Target, ORF50 protein from Betabaculovirus: MVRKGRHSGLLLLTDDNHAVILQASKSYSEHVNQNLKYNKHIPFVEKLSIPRGRQDVGETDYETAVREFIEETGLIFDKIAIYKEPFFLEWQDDCKIFRYTVYVAFLNGTLNSLSKRPNSYDIKLKCKLENSYEVDMCRQKHRSKELMRRLEIMSLKKYVTYMENRQLPTYKYSNYDKFFNFVEQVKQKTMNLDDFFVIILRWNESQ

Starting minibinder: VSASKADDGLTRLHFEYRDRDGEPQDFSLFITPRARVDPAALEDVARRVAGKSRREAHRIMLKFALRLQRELLE

The two are predicted to dock like this:
Amino acid sequence: MVRKGRHSGLLLLTDDNHAVILQASKSYSEHVNQNLKYNKHIPFVEKLSIPRGRQDVGETDYETAVREFIEETGLIFDKIAIYKEPFFLEWQDDCKIFRYTVYVAFLNGTLNSLSKRPNSYDIKLKCKLENSYEVDMCRQKHRSKELMRRLEIMSLKKYVTYMENRQLPTYKYSNYDKFFNFVEQVKQKTMNLDDFFVIILRWNESQ
Amino acid sequence: VSASKADDGLTRLHFEYRDRDGEPQDFSLFITPRARVDPAALEDVARRVAGKSRREAHRIMLKFALRLQRELLE
């Protein structure tokens, strides 16, 4: 019998139809583009990701999704509604296959930065444009060469368009197109709250 | 450590501990008032966070808060 670690992610949508998305800076080198065997004519692609990670012992999939969202983004919410049915997202990048259990969730209330977390980046949410946000990340002095990550709250339409036109063509296979349809279906179900997990979690730090 | 009712009706989980550097820390999570908080479990979490970095303590407290809500979500 083979046991695998489970991985979960959370697509958090704001009330103005924006998604909280991560950008990985290391994957944008010209060397990476030149090694895209099956898509060698596609220009360099900045890769976007849904916040995600490995399940800890004793967690459910949606608990993993929420915890990893907070850990990966440094953001926390007051209240979210998580659609009870996950989507099993799969794609192949080069020779590696990726599989994640992804939940779609809707923010109710505020989204705050955990800017004073010890041993982590200083993270601040900046409004770049009226409907665009950027996280300003600063390395802690004693954190060595940790990966610089960008966080962007981008419109869902811009996210989907970028994925379809730029990023998905670099994958050998994916079911992202089915995932985007699933997201639209979930958006149409917000009138039926019985289909959602409602999690209340507000975070205050003194000092 | 304590659990109390906040002004807006939420349950406040209040943690006071000394971190890895010996600095006093004061932290609160607010969760649904429907969650049952076992005082013994809360004390166990308080003991587990003592002496941890803020990041490690936050991870422990976050996992506890999510677990408390699990039974209500099923």

All structures and outcomes here are computed predictions, and none has been tested experimentally.

## Candidate 1: Arg55 to Leu

Arg55, in the binder's second helix, has no steady contact with the target. Would replacing it with Leu make the binder better?

Result: Probably not; it looks far worse than the start. No reliable binding arrangement emerges, and the contacts do not explain why.

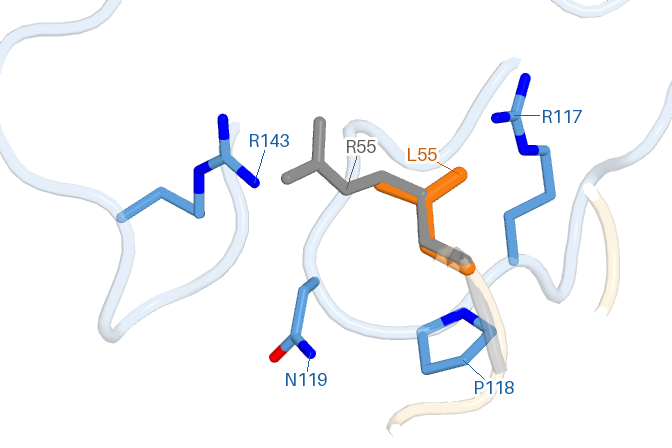
Arg55 to Leu, overlaid on the earlier pose, with the old side chain gray, the new one orange, and target Arg117, Pro118, Asn119 and Arg143 blue. These views use one predicted model apiece and draw its polar contacts as dashes; only those that persist from model to model count as bonds in the text.

## Candidate 2: Lys63 to Arg

Lys63, in the same helix, forms a salt bridge with target Asp56 and lies against target Arg67. Is Lys63 to Arg cause for worry?

Result: Yes, binding is predicted to worsen sharply, with no convincing complex. The charge is unchanged, so arginine's larger head may be a poor fit.

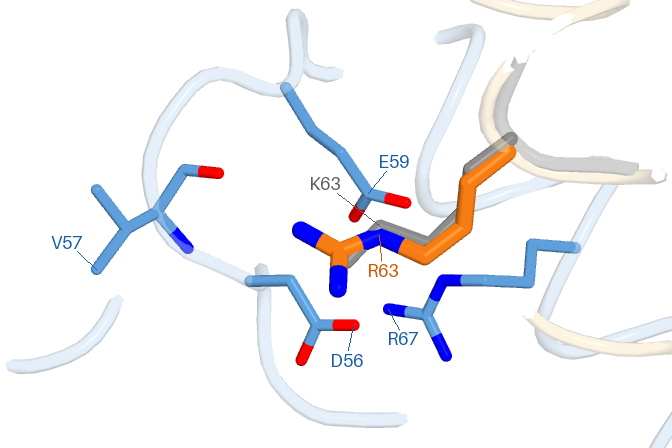
Lys63 to Arg, overlaid on the earlier pose, with target Asp56, Glu59 and Arg67.

## Candidate 3: Leu62 to Tyr

Leu62, in the binder's second helix, nestles among target Arg67, Ile70, Leu201 and Trp203. True or false: Leu62 to Tyr would boost affinity?

Result: False; predicted affinity falls steeply. The binder cannot be placed reliably, perhaps because the bulky, polar-tipped ring crowds a largely hydrophobic site.

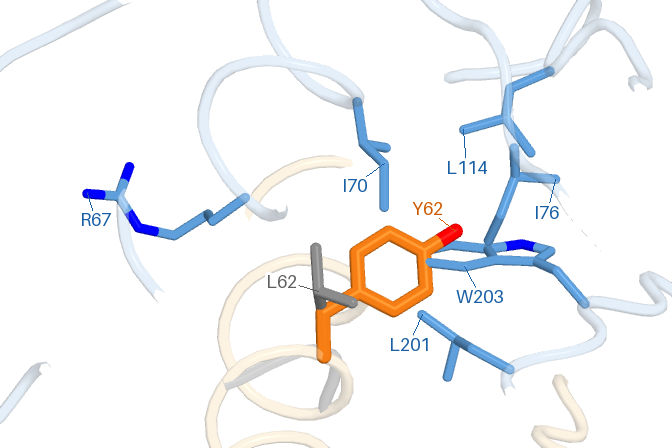
Leu62 to Tyr, overlaid on the earlier pose, with target Arg67, Ile70, Leu201 and Trp203.

## Candidate 4: Thr32 to Asp

Thr32, in a binder loop, only grazes target Ile200. If the binder carried Asp here, would binding get stronger?

Result: Yes, it is predicted to get much stronger. Asp32 rests more fully against target Ile200, though this alone hardly explains so large a gain. This candidate becomes the running best.

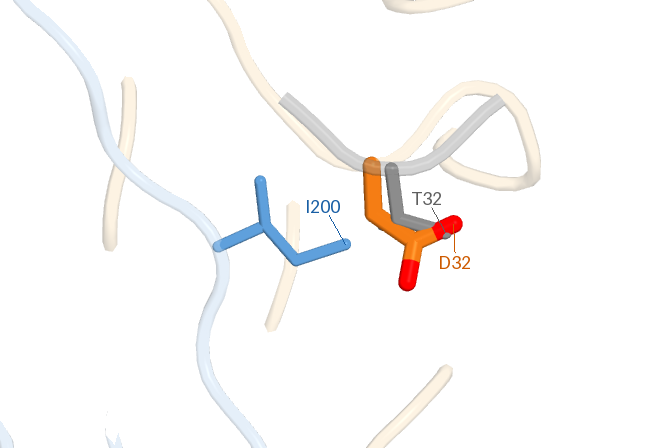
Thr32 to Asp, with target Ile200.

## Candidate 5: Leu73 to Arg

Leu73, at the end of the binder's second helix, touches target Tyr62, Phe197, Val198 and Ile199. Does Leu73 to Arg improve, impair or maintain binding?

Result: It likely impairs predicted binding. Arginine hydrogen-bonds to target Tyr62 and still touches Phe197, but losing Val198 and Ile199 may outweigh that. Leu73 stays.

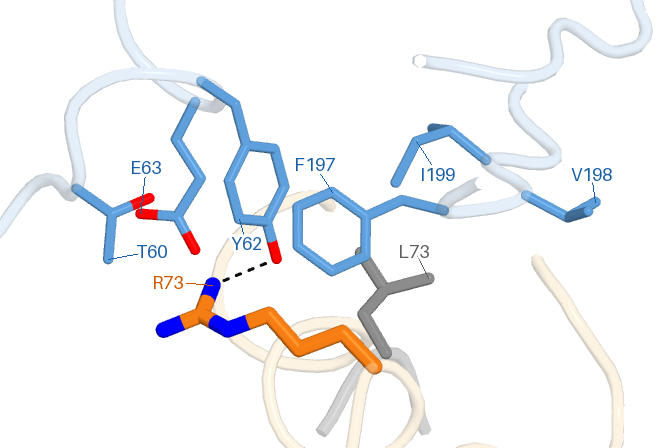
Leu73 to Arg, with target Tyr62, Phe197, Val198 and Ile199.

## Candidate 6: Phe30 to Val

Phe30, in the binder's third strand, pairs its backbone with target Arg202 and lies against Arg202 and Asn204. Would Phe30 to Val make the binder better?

Result: Probably not; it looks far worse, with no dependable docking. Valine suits strands and can make the same backbone bond, so the ring's broad contact probably matters.

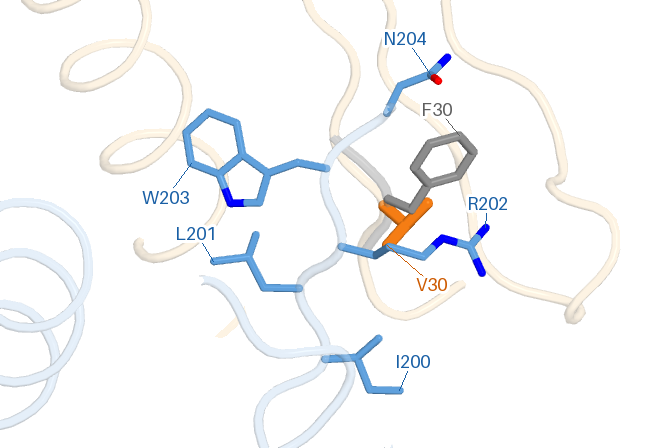
Phe30 to Val, overlaid on the earlier pose, with target Ile200 through Asn204.

## Candidate 7: Ala65 to Trp

Ala65, in the binder's second helix, just brushes target Leu201. Should Ala65 to Trp concern you?

Result: Yes, binding is predicted to worsen greatly. No credible complex forms, which suggests too little room for tryptophan.

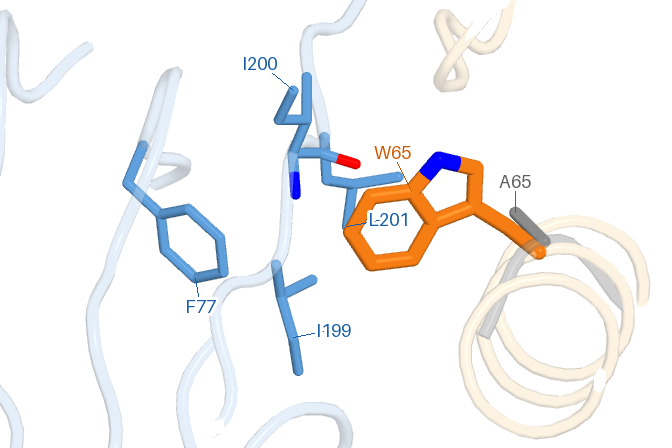
Ala65 to Trp, overlaid on the earlier pose, with target Phe77, Ile199 and Leu201.

## Candidate 8: Asp8 to Ala

Asp8, in a binder loop, makes a salt bridge with target Arg202. True or false: Asp8 to Ala would raise affinity?

Result: False; predicted affinity drops sharply, and the binder's placement becomes uncertain. Losing the charge pair is the likely cause.

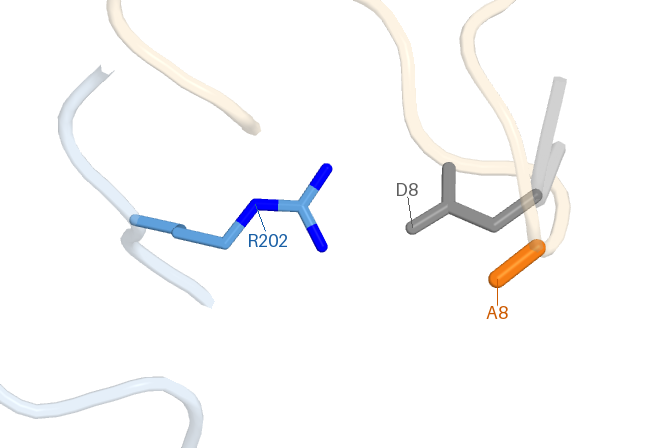
Asp8 to Ala, overlaid on the earlier pose, with target Arg202.

## Candidate 9: Leu73 to Asn

The binder's helical Leu73 still touches target Tyr62 and Phe197 through Ile199. With Asn here, would binding get stronger?

Result: Yes, it is predicted to strengthen. Asn73 keeps target Phe197 and hydrogen-bonds to the backbone of Val198, while binder Leu29 gains contact with target Leu201. The short amide seems to repay the lost packing with a backbone bond that arginine does not make. Asn73 joins Asp32 in the running best.

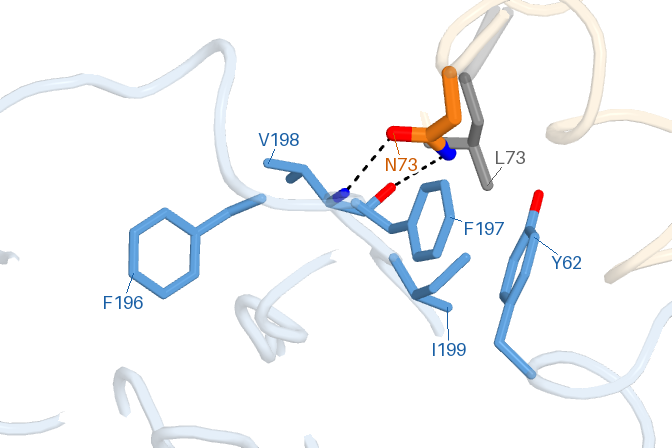
Leu73 to Asn, with target Tyr62, Phe197, Val198 and Ile199.

## Candidate 10: Gln69 to Arg

Gln69, in the binder's second helix, hydrogen-bonds to the backbone of target Ile200. Would you expect Gln69 to Arg to improve, impair or maintain binding?

Result: It likely impairs predicted binding severely, leaving no trustworthy arrangement. The longer, charged side chain probably cannot reproduce the amide's bonding geometry.

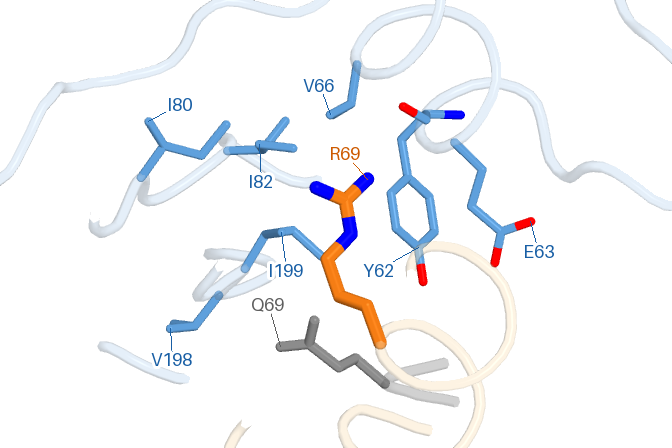
Gln69 to Arg, overlaid on the earlier pose, with target Tyr62, Val66, Val198 and Ile199.

## Candidate 11: Arg55 to Val

In the running best, the binder's helical Arg55 forms a salt bridge with target Glu146 and sits near the like-charged target Arg143. Would Arg55 to Val make the binder better?

Result: Probably not; it looks unchanged, and Arg55 stays. Valine makes no lasting target contact, and binder Leu29 loses target Leu201. Removing both an attraction and a repulsion may cancel out, though that does not explain why leucine fares so badly in the starting design.

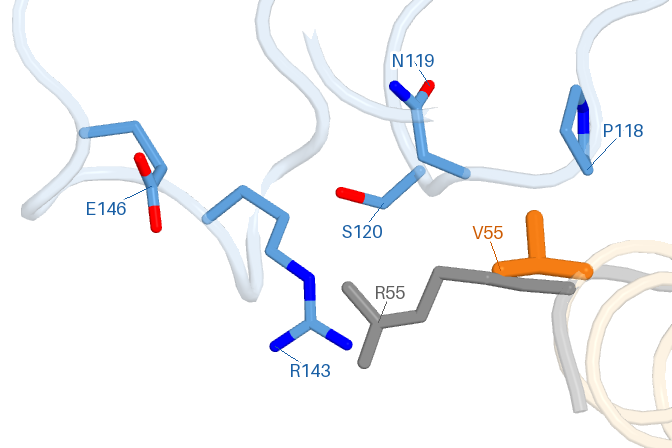
Arg55 to Val, with target Pro118, Arg143 and Glu146.

## Candidate 12: Asp8 to Ile

The binder's loop residue Asp8 still pairs with target Arg202. Is Asp8 to Ile anything to worry about?

Result: Yes, predicted binding is far worse, with no reliable complex. Small and large nonpolar replacements both fail, pointing to the missing negative charge.

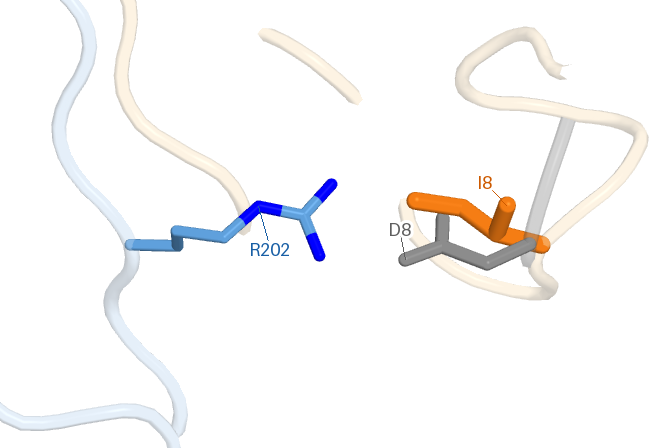
Asp8 to Ile, overlaid on the earlier pose, with target Arg202.

## Candidate 13: Phe27 to Asp

Phe27, in the binder's third strand, leans on target Trp203 and Glu205. True or false: Phe27 to Asp would boost affinity?

Result: True, predicted affinity goes up. Asp27 hydrogen-bonds to target Trp203, which apparently outweighs the lost ring and the nearby negative charge of Glu205. The running best now carries Asp27 too.

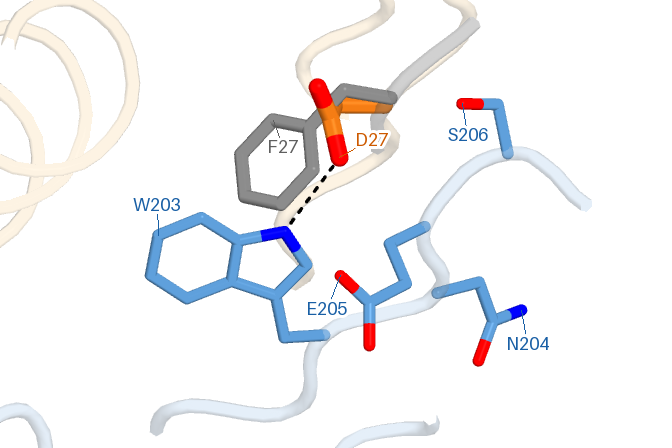
Phe27 to Asp, with target Trp203 through Ser206.

## Candidate 14: Leu66 to Phe

Leu66, in the binder's second helix, contacts target Glu63, Val66, Arg67 and Ile199. If the binder carried Phe here, would it bind more strongly?

Result: No, predicted binding stays about the same. The ring keeps those partners and adds target Leu201, but binder Lys63 loses contact with target Arg67, possibly offsetting the gain. Leu66 stays.

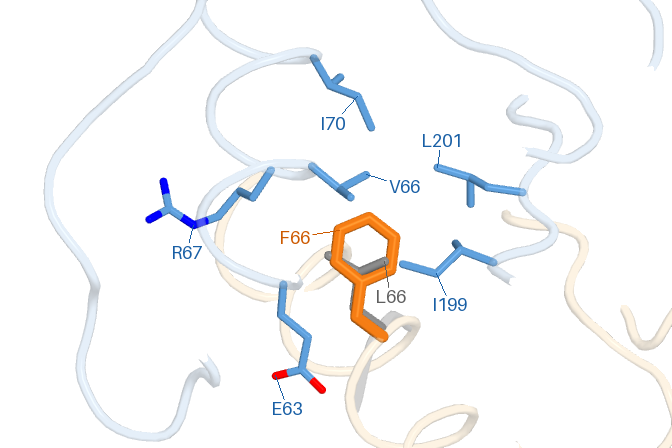
Leu66 to Phe, with target Glu63, Val66, Arg67, Ile199 and Leu201.

## Candidate 15: Leu62 to Ile

The binder's helical Leu62 now touches target Arg67, Ile70 and Trp203. Does Leu62 to Ile improve, impair or maintain binding?

Result: It likely maintains predicted binding. Isoleucine keeps only target Ile70, and binder Lys63 loses target Glu59. Binder Asp27 trades its hydrogen bond to target Trp203 for packing, and binder Met61 also reaches that ring. The site seems to accommodate a leucine-sized side chain more readily than tyrosine. Leu62 stays.

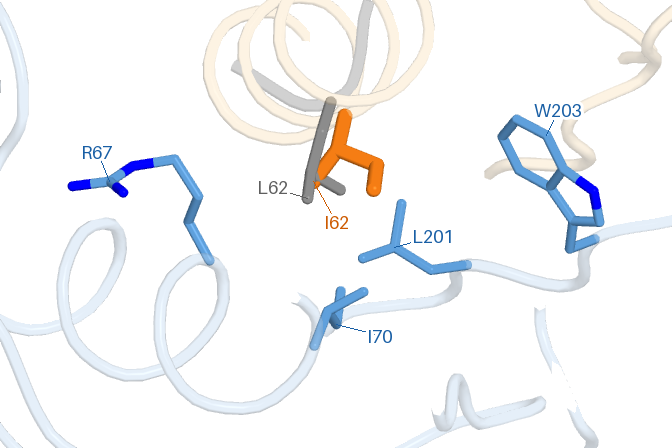
Leu62 to Ile, with target Arg67, Ile70, Leu201 and Trp203.

## Candidate 16: Arg70 to Gln

Arg70, in the binder's second helix, forms a salt bridge with target Glu63, hydrogen-bonds to the backbone of Gly58 and touches Thr60. Would Arg70 to Gln make the binder better?

Result: Probably not; it looks far worse. Glutamine merely rests against target Tyr62 and Glu63, and binder Arg59 loses its packing against target Arg67. Arginine's charge and reach both appear to matter, and Arg70 stays.

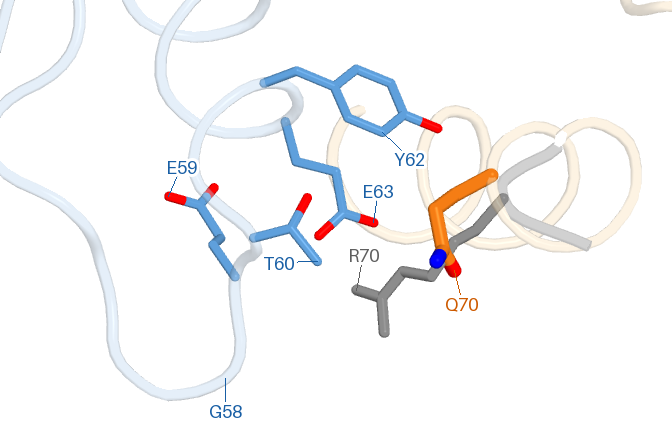
Arg70 to Gln, with target Gly58, Thr60, Tyr62 and Glu63.

## What this target wants

The overall best design combines Phe27 to Asp, Thr32 to Asp and Leu73 to Asn. It has a confidently modelled interface and is predicted to bind far better than the start.

Its sequence: VSASKADDGLTRLHFEYRDRDGEPQDDSLFIDPRARVDPAALEDVARRVAGKSRREAHRIMLKFALRLQRELNE

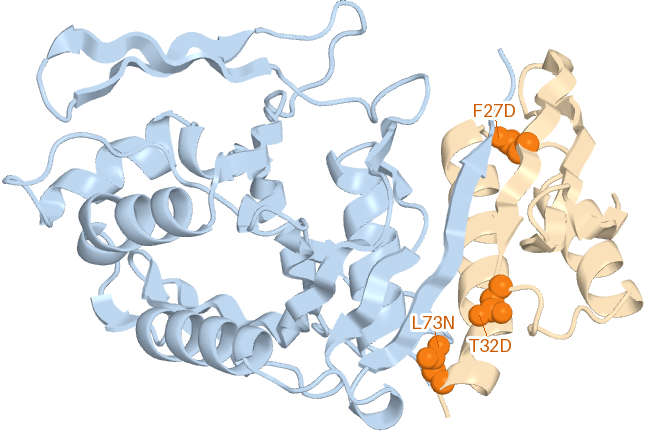
The whole final complex, with the target pale blue, the binder pale orange and the side chains that differ from the start as orange spheres.

The predictions favor a binder strand whose residues 26, 28 and 30 pair backbone to backbone with target Ser206, Asn204 and Arg202. Around that pairing, they favor an aromatic ring at binder position 30, an acid at 8 for target Arg202, a hydrogen-bonding Asp at 27 for target Trp203, and Asp at 32 beside target Ile200.

Along the binder's second helix, they favor hydrophobic side chains in the middle: Leu or Ile at 62, and Leu or Phe at 66. Positive residues at 59, 63 and 70 meet target Asp56, Glu63 and Glu71, while amides at 69 and 73 bond to the target's backbone.

The predictions argue against bulky rings at binder positions 62 and 65, arginine at 63, 69 or 73, valine at 30, leucine at 55, and removing the charge at 8 or 70.